A lone tyrosine stood out at this site on a nucleotidyltransferase family protein from Mycobacteriales. It sat on a strand whose backbone was open to pairing, flanked by helices rich in small and aliphatic residues.

Target sequence: SVRAGLAEADRMRADYAVLHVIDTPDVGPAVVARVLGRAVSSGSGLARAYFGDRPGHPVVIARRHWPALLKRLSGDRGAGDYLRDRPDVENVECGDLAGGQDIDEP

Starting minibinder, 65 residues: MTVRLKEINDPDTATFVDEDGNERVVKREDGLYVFPPDPDDPPAGPAYFDDPDSDDPIPIAVINV

This is the structural model for those sequences.
């Protein structure tokens, strides 16, 4: 689904893709905006939400990374692997905005 | 379904228009104007981020994973 989403993001000419998990209703617009703002202000254009010591969603990925991400999605790799291998991803603490609830265990 | 940003009406709302010409007003939440996604889950929905350091909203795509 990430592959299909990035193709649609390219078609609509988006500058950033926000990977969002439907099953986390407590992760609302405030969390998205914080992570986006950090990605936009960063040199890497990469940011991901953290809730304490647990990485989560949303994940924000600038357009320039989409070709490399798509190559990494081949086989059984996901977007999390791409971000984990990079030292320049903004790790954005969001526990205060989402009420700290993590309904889905990682 | 294709939607695009028609205008930002005021700091609190924006108007999106779909391919059929139907308009929908969307409320700004924390700097985001997000057209609500169809629950049958198109892979991405259009949205705009109103970055305080920029004069123009930043086009984003929200991808449901």
């Amino acid at each position: 689904s990430v592959r299909a989403g990035l193709a649609e993001a390219d078609r609509m000419r988006a500058d950033y893709a926000v990977l969002h998990v439907i099953d986390t209703p407590d992760v609302g617009p405030a969390v998205v905006a914080r992570v986006l703002g950090r990605a936009v202000s960063s040199g890497s254009g990469l940011a991901r939400a953290y809730f304490g010591d647990r990485p989560g969603h949303p994940v924000v990925i600038a357009r320039r990374h989409w070709p490399a991400l798509l190559k990494r999605l081949s086989g059984d790799r996901g977007a999390g692997d791409y971000l984990r291998d990079r030292p320049d991803v903004e790790n954005v603490e969001c526990g205060d905005l989402a009420g700290g609830q993590d309904i889905d265990e990682p | 379904m294709t939607v695009r940003l028609k205008e930002i009406n005021d700091p609190d709302t924006a108007t999106f228009v779909d391919e059929d010409g139907n308009e929908r007003v969307v409320k700004r939440e924390d700097g985001l104007y997000v057209f609500p996604p169809d629950p049958d889950d198109p892979p991405a929905g259009p949205a705009y981020f109103d970055d305080p350091d920029s004069d123009d909203p930043i086009p984003i795509a929200v991808i449901n994973v």

Every structure and binding effect described here was predicted by computation, and none was measured.

At the start, the binder's sixth strand and tail paired with the target backbone from Asp15 to His20. Binder Ala61 and Ile63 faced the target's first helix, while binder Leu32, Phe49, Ile58 and Ile60 covered target Tyr16, Val18 and the helix spanning Pro29 to Val40. Each round edited the best design so far, called the template.

Round 1 combined G45R and V65A, and was expected to enhance affinity. At the binder's tail, Ala65 kept the backbone hydrogen bond to target His20 but gave up valine's packing against Leu19, Val21 and His57. Arg45, like the glycine, only grazed target Met12, and binder Pro43 gained contact with target Glu8. These contacts did not readily explain the gain. Both edits entered the template.

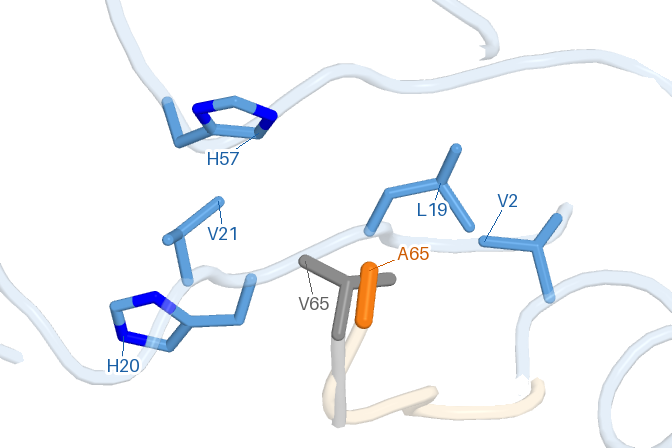
V65A near target Leu19, His20, Val21 and His57, with the old side chain gray, the new one orange and target residues blue. Only one of the repeated predictions is pictured each time, with dashes for its possible hydrogen bonds; the text counts only contacts that most of the models share.

Round 2, I60F with I63R, was expected to reduce affinity sharply. Binder Ile60 had rested against target Tyr16 and Leu36, and Ile63 against target Gly5, Leu6 and Leu19. The variant could not be placed reliably. Putting a charge into the nonpolar surroundings of position 63 was a plausible cause, though the phenylalanine may have contributed.

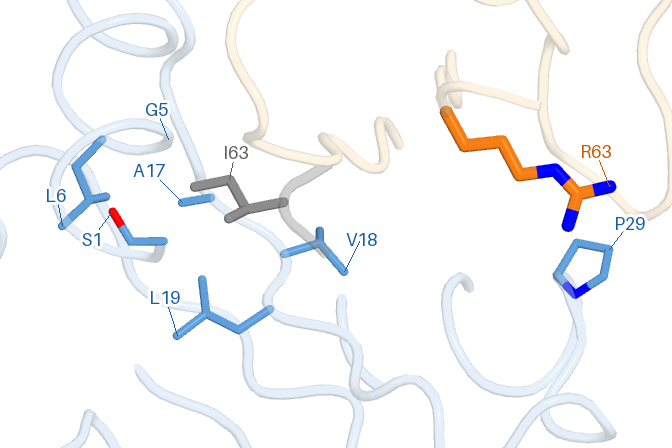
I63R overlaid on the template's pose, near target Gly5, Leu6 and Leu19.

In round 3, L32A, F49R and A61M together were expected to reduce affinity. Ala32 traded target Pro29 and Val32 for Ala33, and Arg49 lost phenylalanine's reach to target Ala33 and Val40. Met61 added target Met12, but thinner hydrophobic cover on the other helix probably outweighed any benefit.

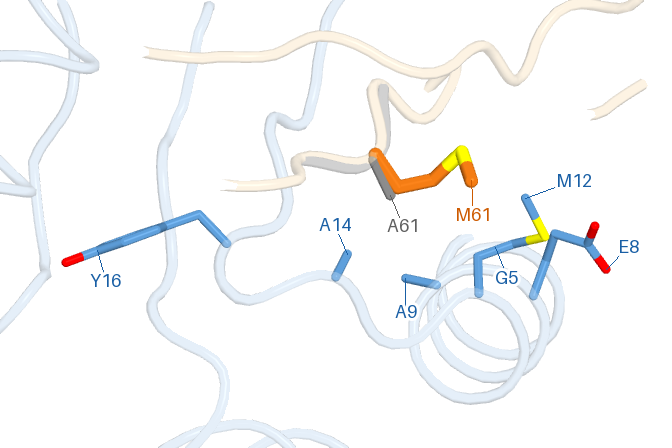
A61M among target Glu8, Ala9 and Met12.

Round 4 tried A44T and A65V, which were expected to leave affinity about the same, so the template stayed. Val65 recovered its packing with target Leu19, Val21 and His57. Thr44 exchanged target Gly5 for Met12, and binder Pro43 left target Ala4 and Glu8. The edits may have cancelled, or each may have mattered little.

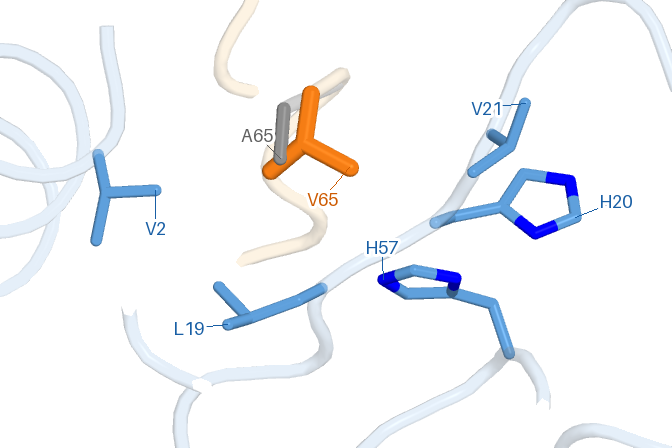
A65V beside target Leu19, Val21 and His57.

Round 5 brought L32V, I60V and V62R, a set expected to reduce affinity. The shorter Val32 touched target Ala33 instead of Pro29 and Val32, and binder Phe49 lost its contact with that alanine. Val60 kept target Tyr16 and Leu36 and added Val18, while Arg62 merely brushed target Val18 and His20. As in round 3, shortening binder Leu32 was a suspect.

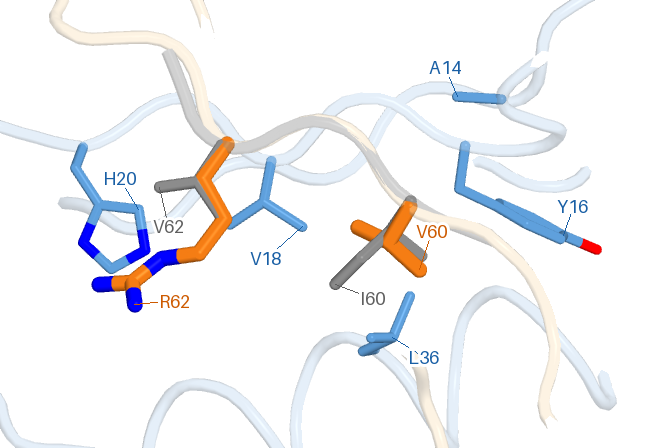
I60V and V62R with target Tyr16, Val18, His20 and Leu36.

With A44I, P59K and A61L, round 6 was expected to reduce affinity greatly. Binder Pro59 had sat against target Ala14 and Asp15, whereas lysine made new hydrogen bonds, including one to the backbone of target Met12. Ile44 lost target Gly5, and Leu61 added target Glu8. The whole binder shifted, and its Pro43 and Phe49 lost contacts, suggesting that extra hydrogen bonds could not repay a disturbed fit.

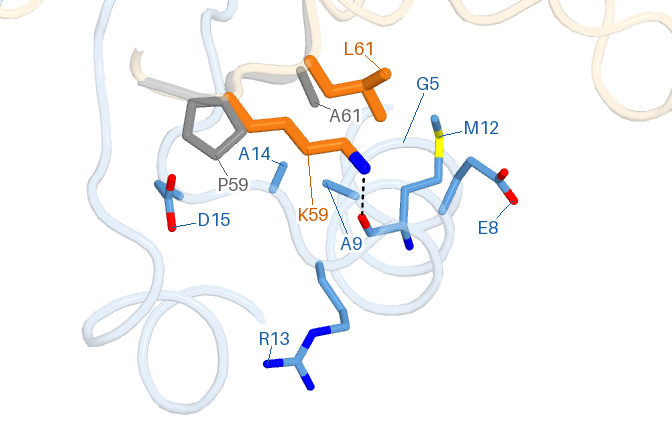
A61L and P59K near target Glu8, Ala9, Met12, Ala14 and Asp15.

Round 7 paired V3A with A61L and was expected to enhance affinity. Leu61 kept the backbone bonds to target Tyr16 and Val18 and reached both Glu8 and Ala9, where alanine had met only Ala9. Binder position 3 made no lasting contact either way, so better filling beside the helix seemed the likelier cause, although binder Met1 also gained target Met12. This pointed to the other two edits as the trouble in round 6. V3A and A61L were carried forward.

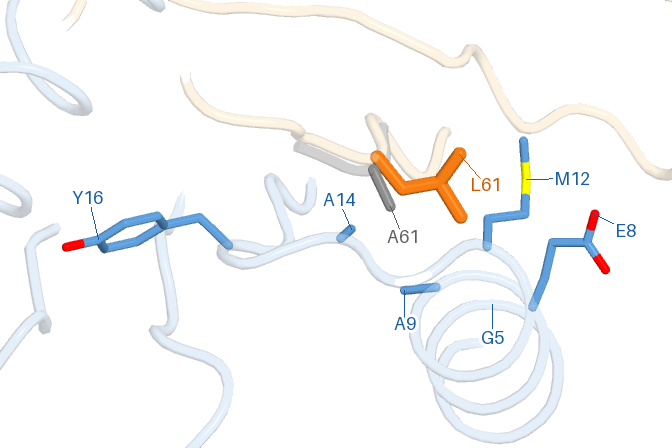
A61L beside target Glu8, Ala9 and Tyr16.

The edits of round 8, L32F, R45K and I63P, were expected to reduce affinity severely. No dependable complex emerged. Binder Ile63 had hydrogen bonded through its backbone to target Val18 and His20, and proline lacks the amide hydrogen that such pairing needs. Phe32 might also have crowded target Pro29 and Val32, whereas Arg45 had no stable contact to lose.

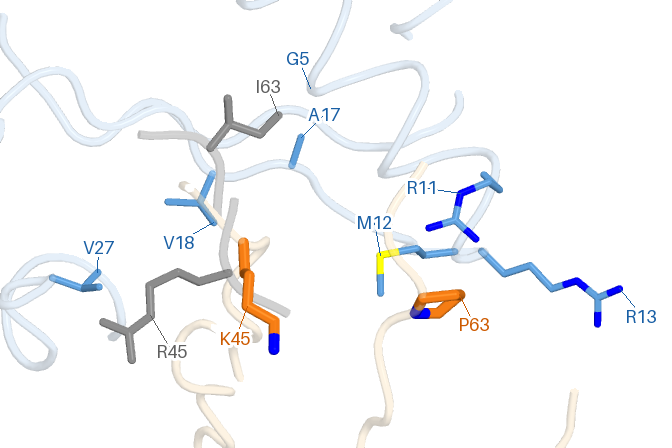
I63P and R45K overlaid on the template's pose, near target Gly5, Met12 and Val18.

For round 9, R45P and N64L were expected to reduce affinity by a wide margin. Leu64 packed against target His20 and Ile22, which asparagine had only skimmed, and Pro45 stayed clear of the target. Binder Asp30 replaced Glu29 against target Pro29. The contacts explained little, though proline may have strained the binder's fifth strand.

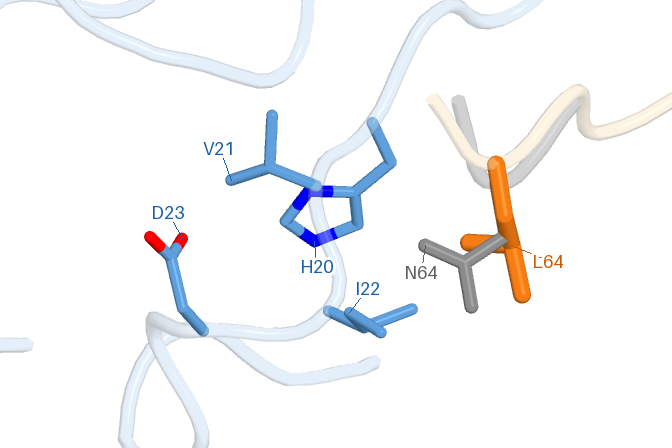
N64L next to target His20, Val21 and Ile22.

Round 10 introduced I58L and I63Q, and a large reduction in affinity was expected. Binder Ile58 had bridged target Tyr16 and Val40, but the variant's placement was too uncertain to read. Since leucine is a conservative swap, suspicion fell on polar glutamine facing target Gly5, Leu6 and Leu19.

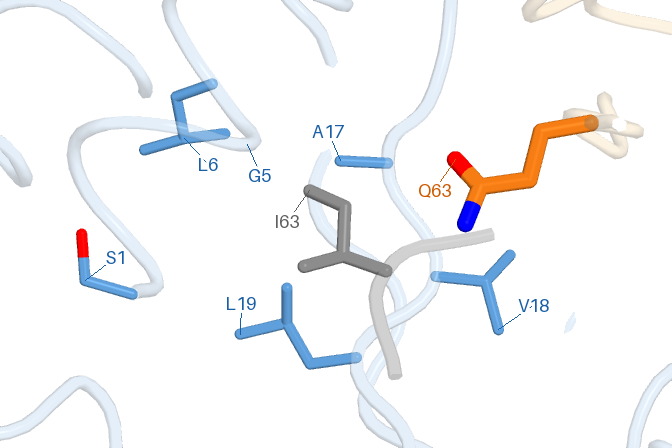
I63Q overlaid on the template's pose, among target Gly5, Leu6 and Leu19.

Round 11, L32R plus F49L, was expected to reduce affinity steeply. It gave no trustworthy binding mode. Both original side chains had covered the target helix from Pro29 to Val40, and a charge at one end with a smaller side chain at the other presumably matched that nonpolar face poorly.

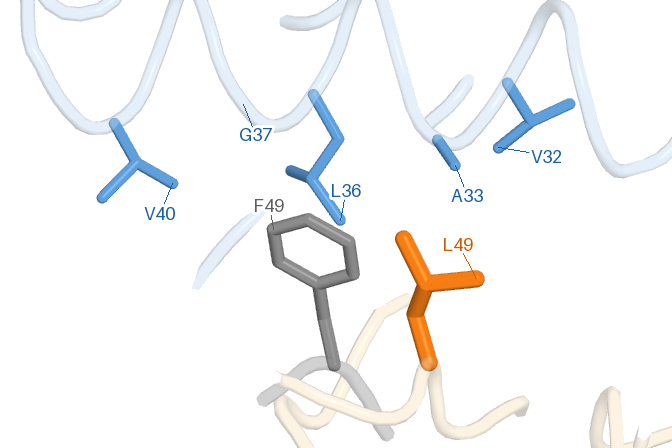
F49L with target Ala33, Leu36, Gly37 and Val40.

In round 12, R45M and L61Q were expected to reduce affinity greatly. Again the binder found no reliable position. Arg45 had held no lasting contact, so the likelier problem was replacing leucine against target Glu8 and Ala9 with an amide, which is costly to remove from water.

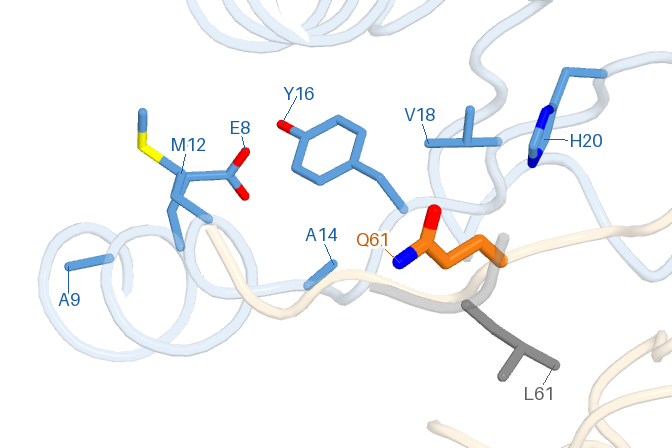
L61Q near target Glu8, Ala9, Tyr16 and Val18.

Round 13 combined D51N, I60V and V62L, which were expected to enhance affinity. Val60 retained target Tyr16, Val18 and Leu36, Leu62 lay against target Val18 as valine had, and binder loop position 51 still made no steady contact. The unchanged partners left the gain unexplained, though subtler packing or the removal of a negative charge might have helped. All three edits joined the template.

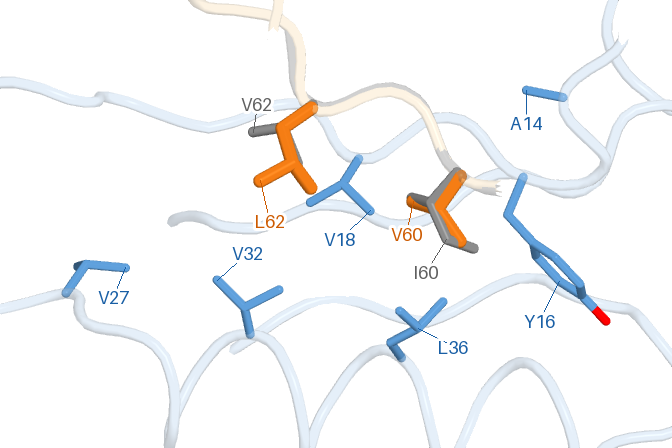
I60V and V62L beside target Tyr16, Val18 and Leu36.

E29K and P59V, in round 14, were expected to reduce affinity sharply. The variant had no well-defined pose. Binder Glu29 had touched target Pro29, and Pro59 had begun the strand pairing at target Asp15. Losing proline's rigidity would fit round 6 too, but the charge reversal could not be excluded.

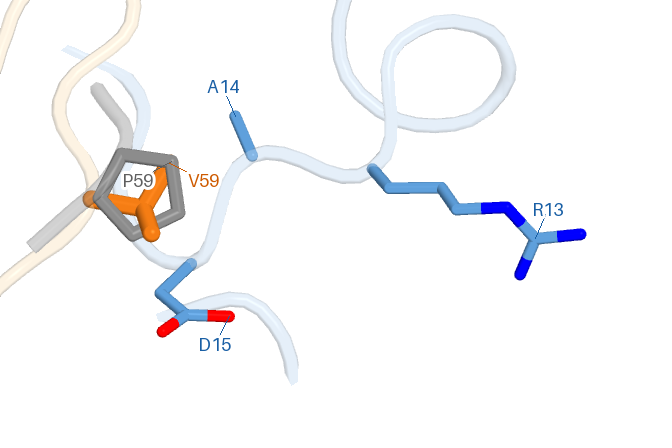
P59V overlaid on the template's pose, by target Arg13, Ala14 and Asp15.

Round 15 tried E29I with I58F and was expected to reduce affinity heavily. Each side chain actually gained a target partner, Ala30 for Ile29 and Asp15 for Phe58. However, binder Met1 lost target Ala14 and its backbone bond to Met12, and binder Asp30 lost target Ala30. The added bulk may have unsettled the edges of the interface.

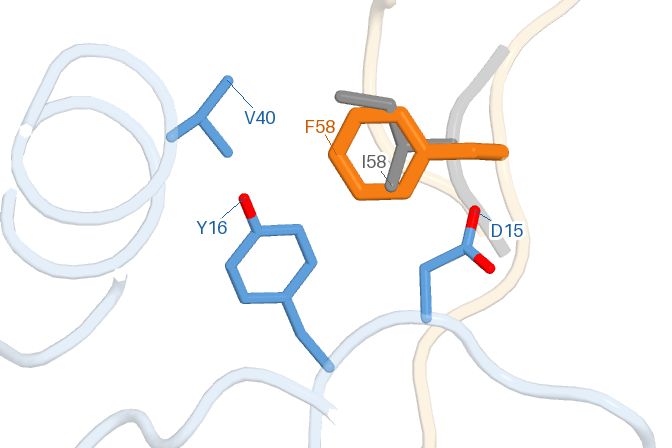
I58F against target Asp15, Tyr16 and Val40.

Round 16 made F49Q and L61V, with a large expected reduction in affinity. Gln49 kept target Ala33 and Leu36 but lost Gly37 and Val40, while Val61 exchanged target Glu8 for Met12 and Ala14. A flat ring can lie closely over a helix glycine, so its loss plausibly mattered, although the valine was not tested separately.

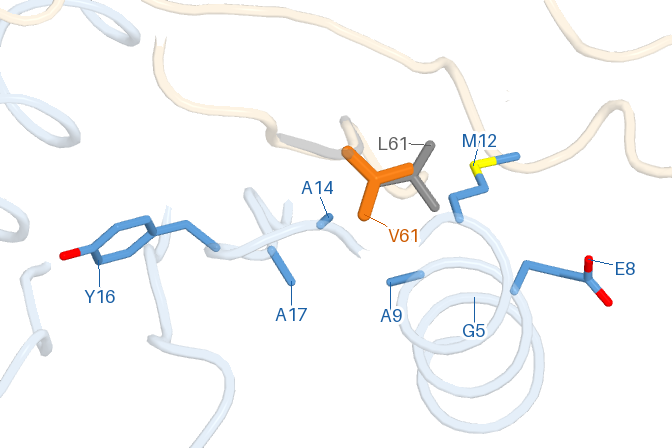
L61V among target Glu8, Ala9, Met12 and Ala14.

In round 17, D38F, F49R and V60F were expected to reduce affinity. Phe38 removed a like charge near target Glu8 and packed against Glu8 and Arg11, and Phe60 kept valine's partners. Arg49, however, held only target Leu36, and binder Met1 moved from target Met12 and Ala14 to Arg11. Uncovering the helix again probably cost more than the loop gained.

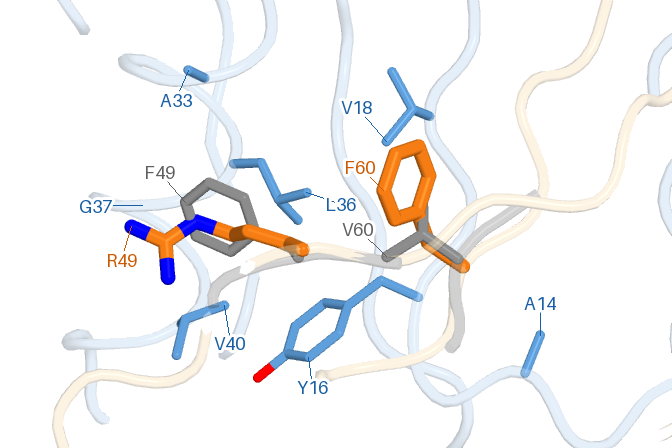
V60F and F49R with target Tyr16, Val18, Leu36, Gly37 and Val40.

The best design overall was the template from round 13. Its edits, V3A, G45R, D51N, I60V, A61L, V62L and V65A, were together expected to enhance affinity greatly over the start.

Final sequence: MTARLKEINDPDTATFVDEDGNERVVKREDGLYVFPPDPDDPPARPAYFDNPDSDDPIPVLLINA

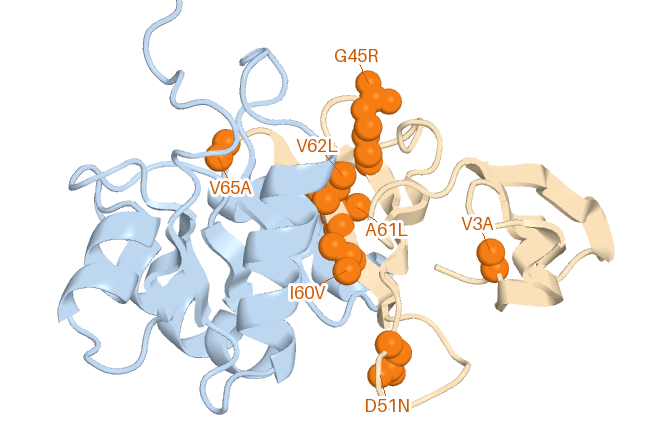
The final complex, with the target pale blue, the binder pale orange and side chains that differ from the start as orange spheres.

The predictions favored a binder strand paired with target Asp15 through His20, with nonpolar side chains on both flanks. On the binder, that meant proline at 59, leucine at 61 against target Glu8 and Ala9, and isoleucine at 63 between target Gly5 and Leu19. Around target Tyr16 and Val18 they favored moderate aliphatic residues at binder positions 58, 60 and 62, with binder Leu32 and the ring of Phe49 covering the neighboring helix. Alanine sufficed at the tail.

They disfavored designs with polar or charged residues at binder positions 49, 61 or 63, new prolines within strands, aromatic bulk at 58 or 60, or replacements for Leu32 or Pro59. Because every round changed several residues, these preferences remained inferences from combinations.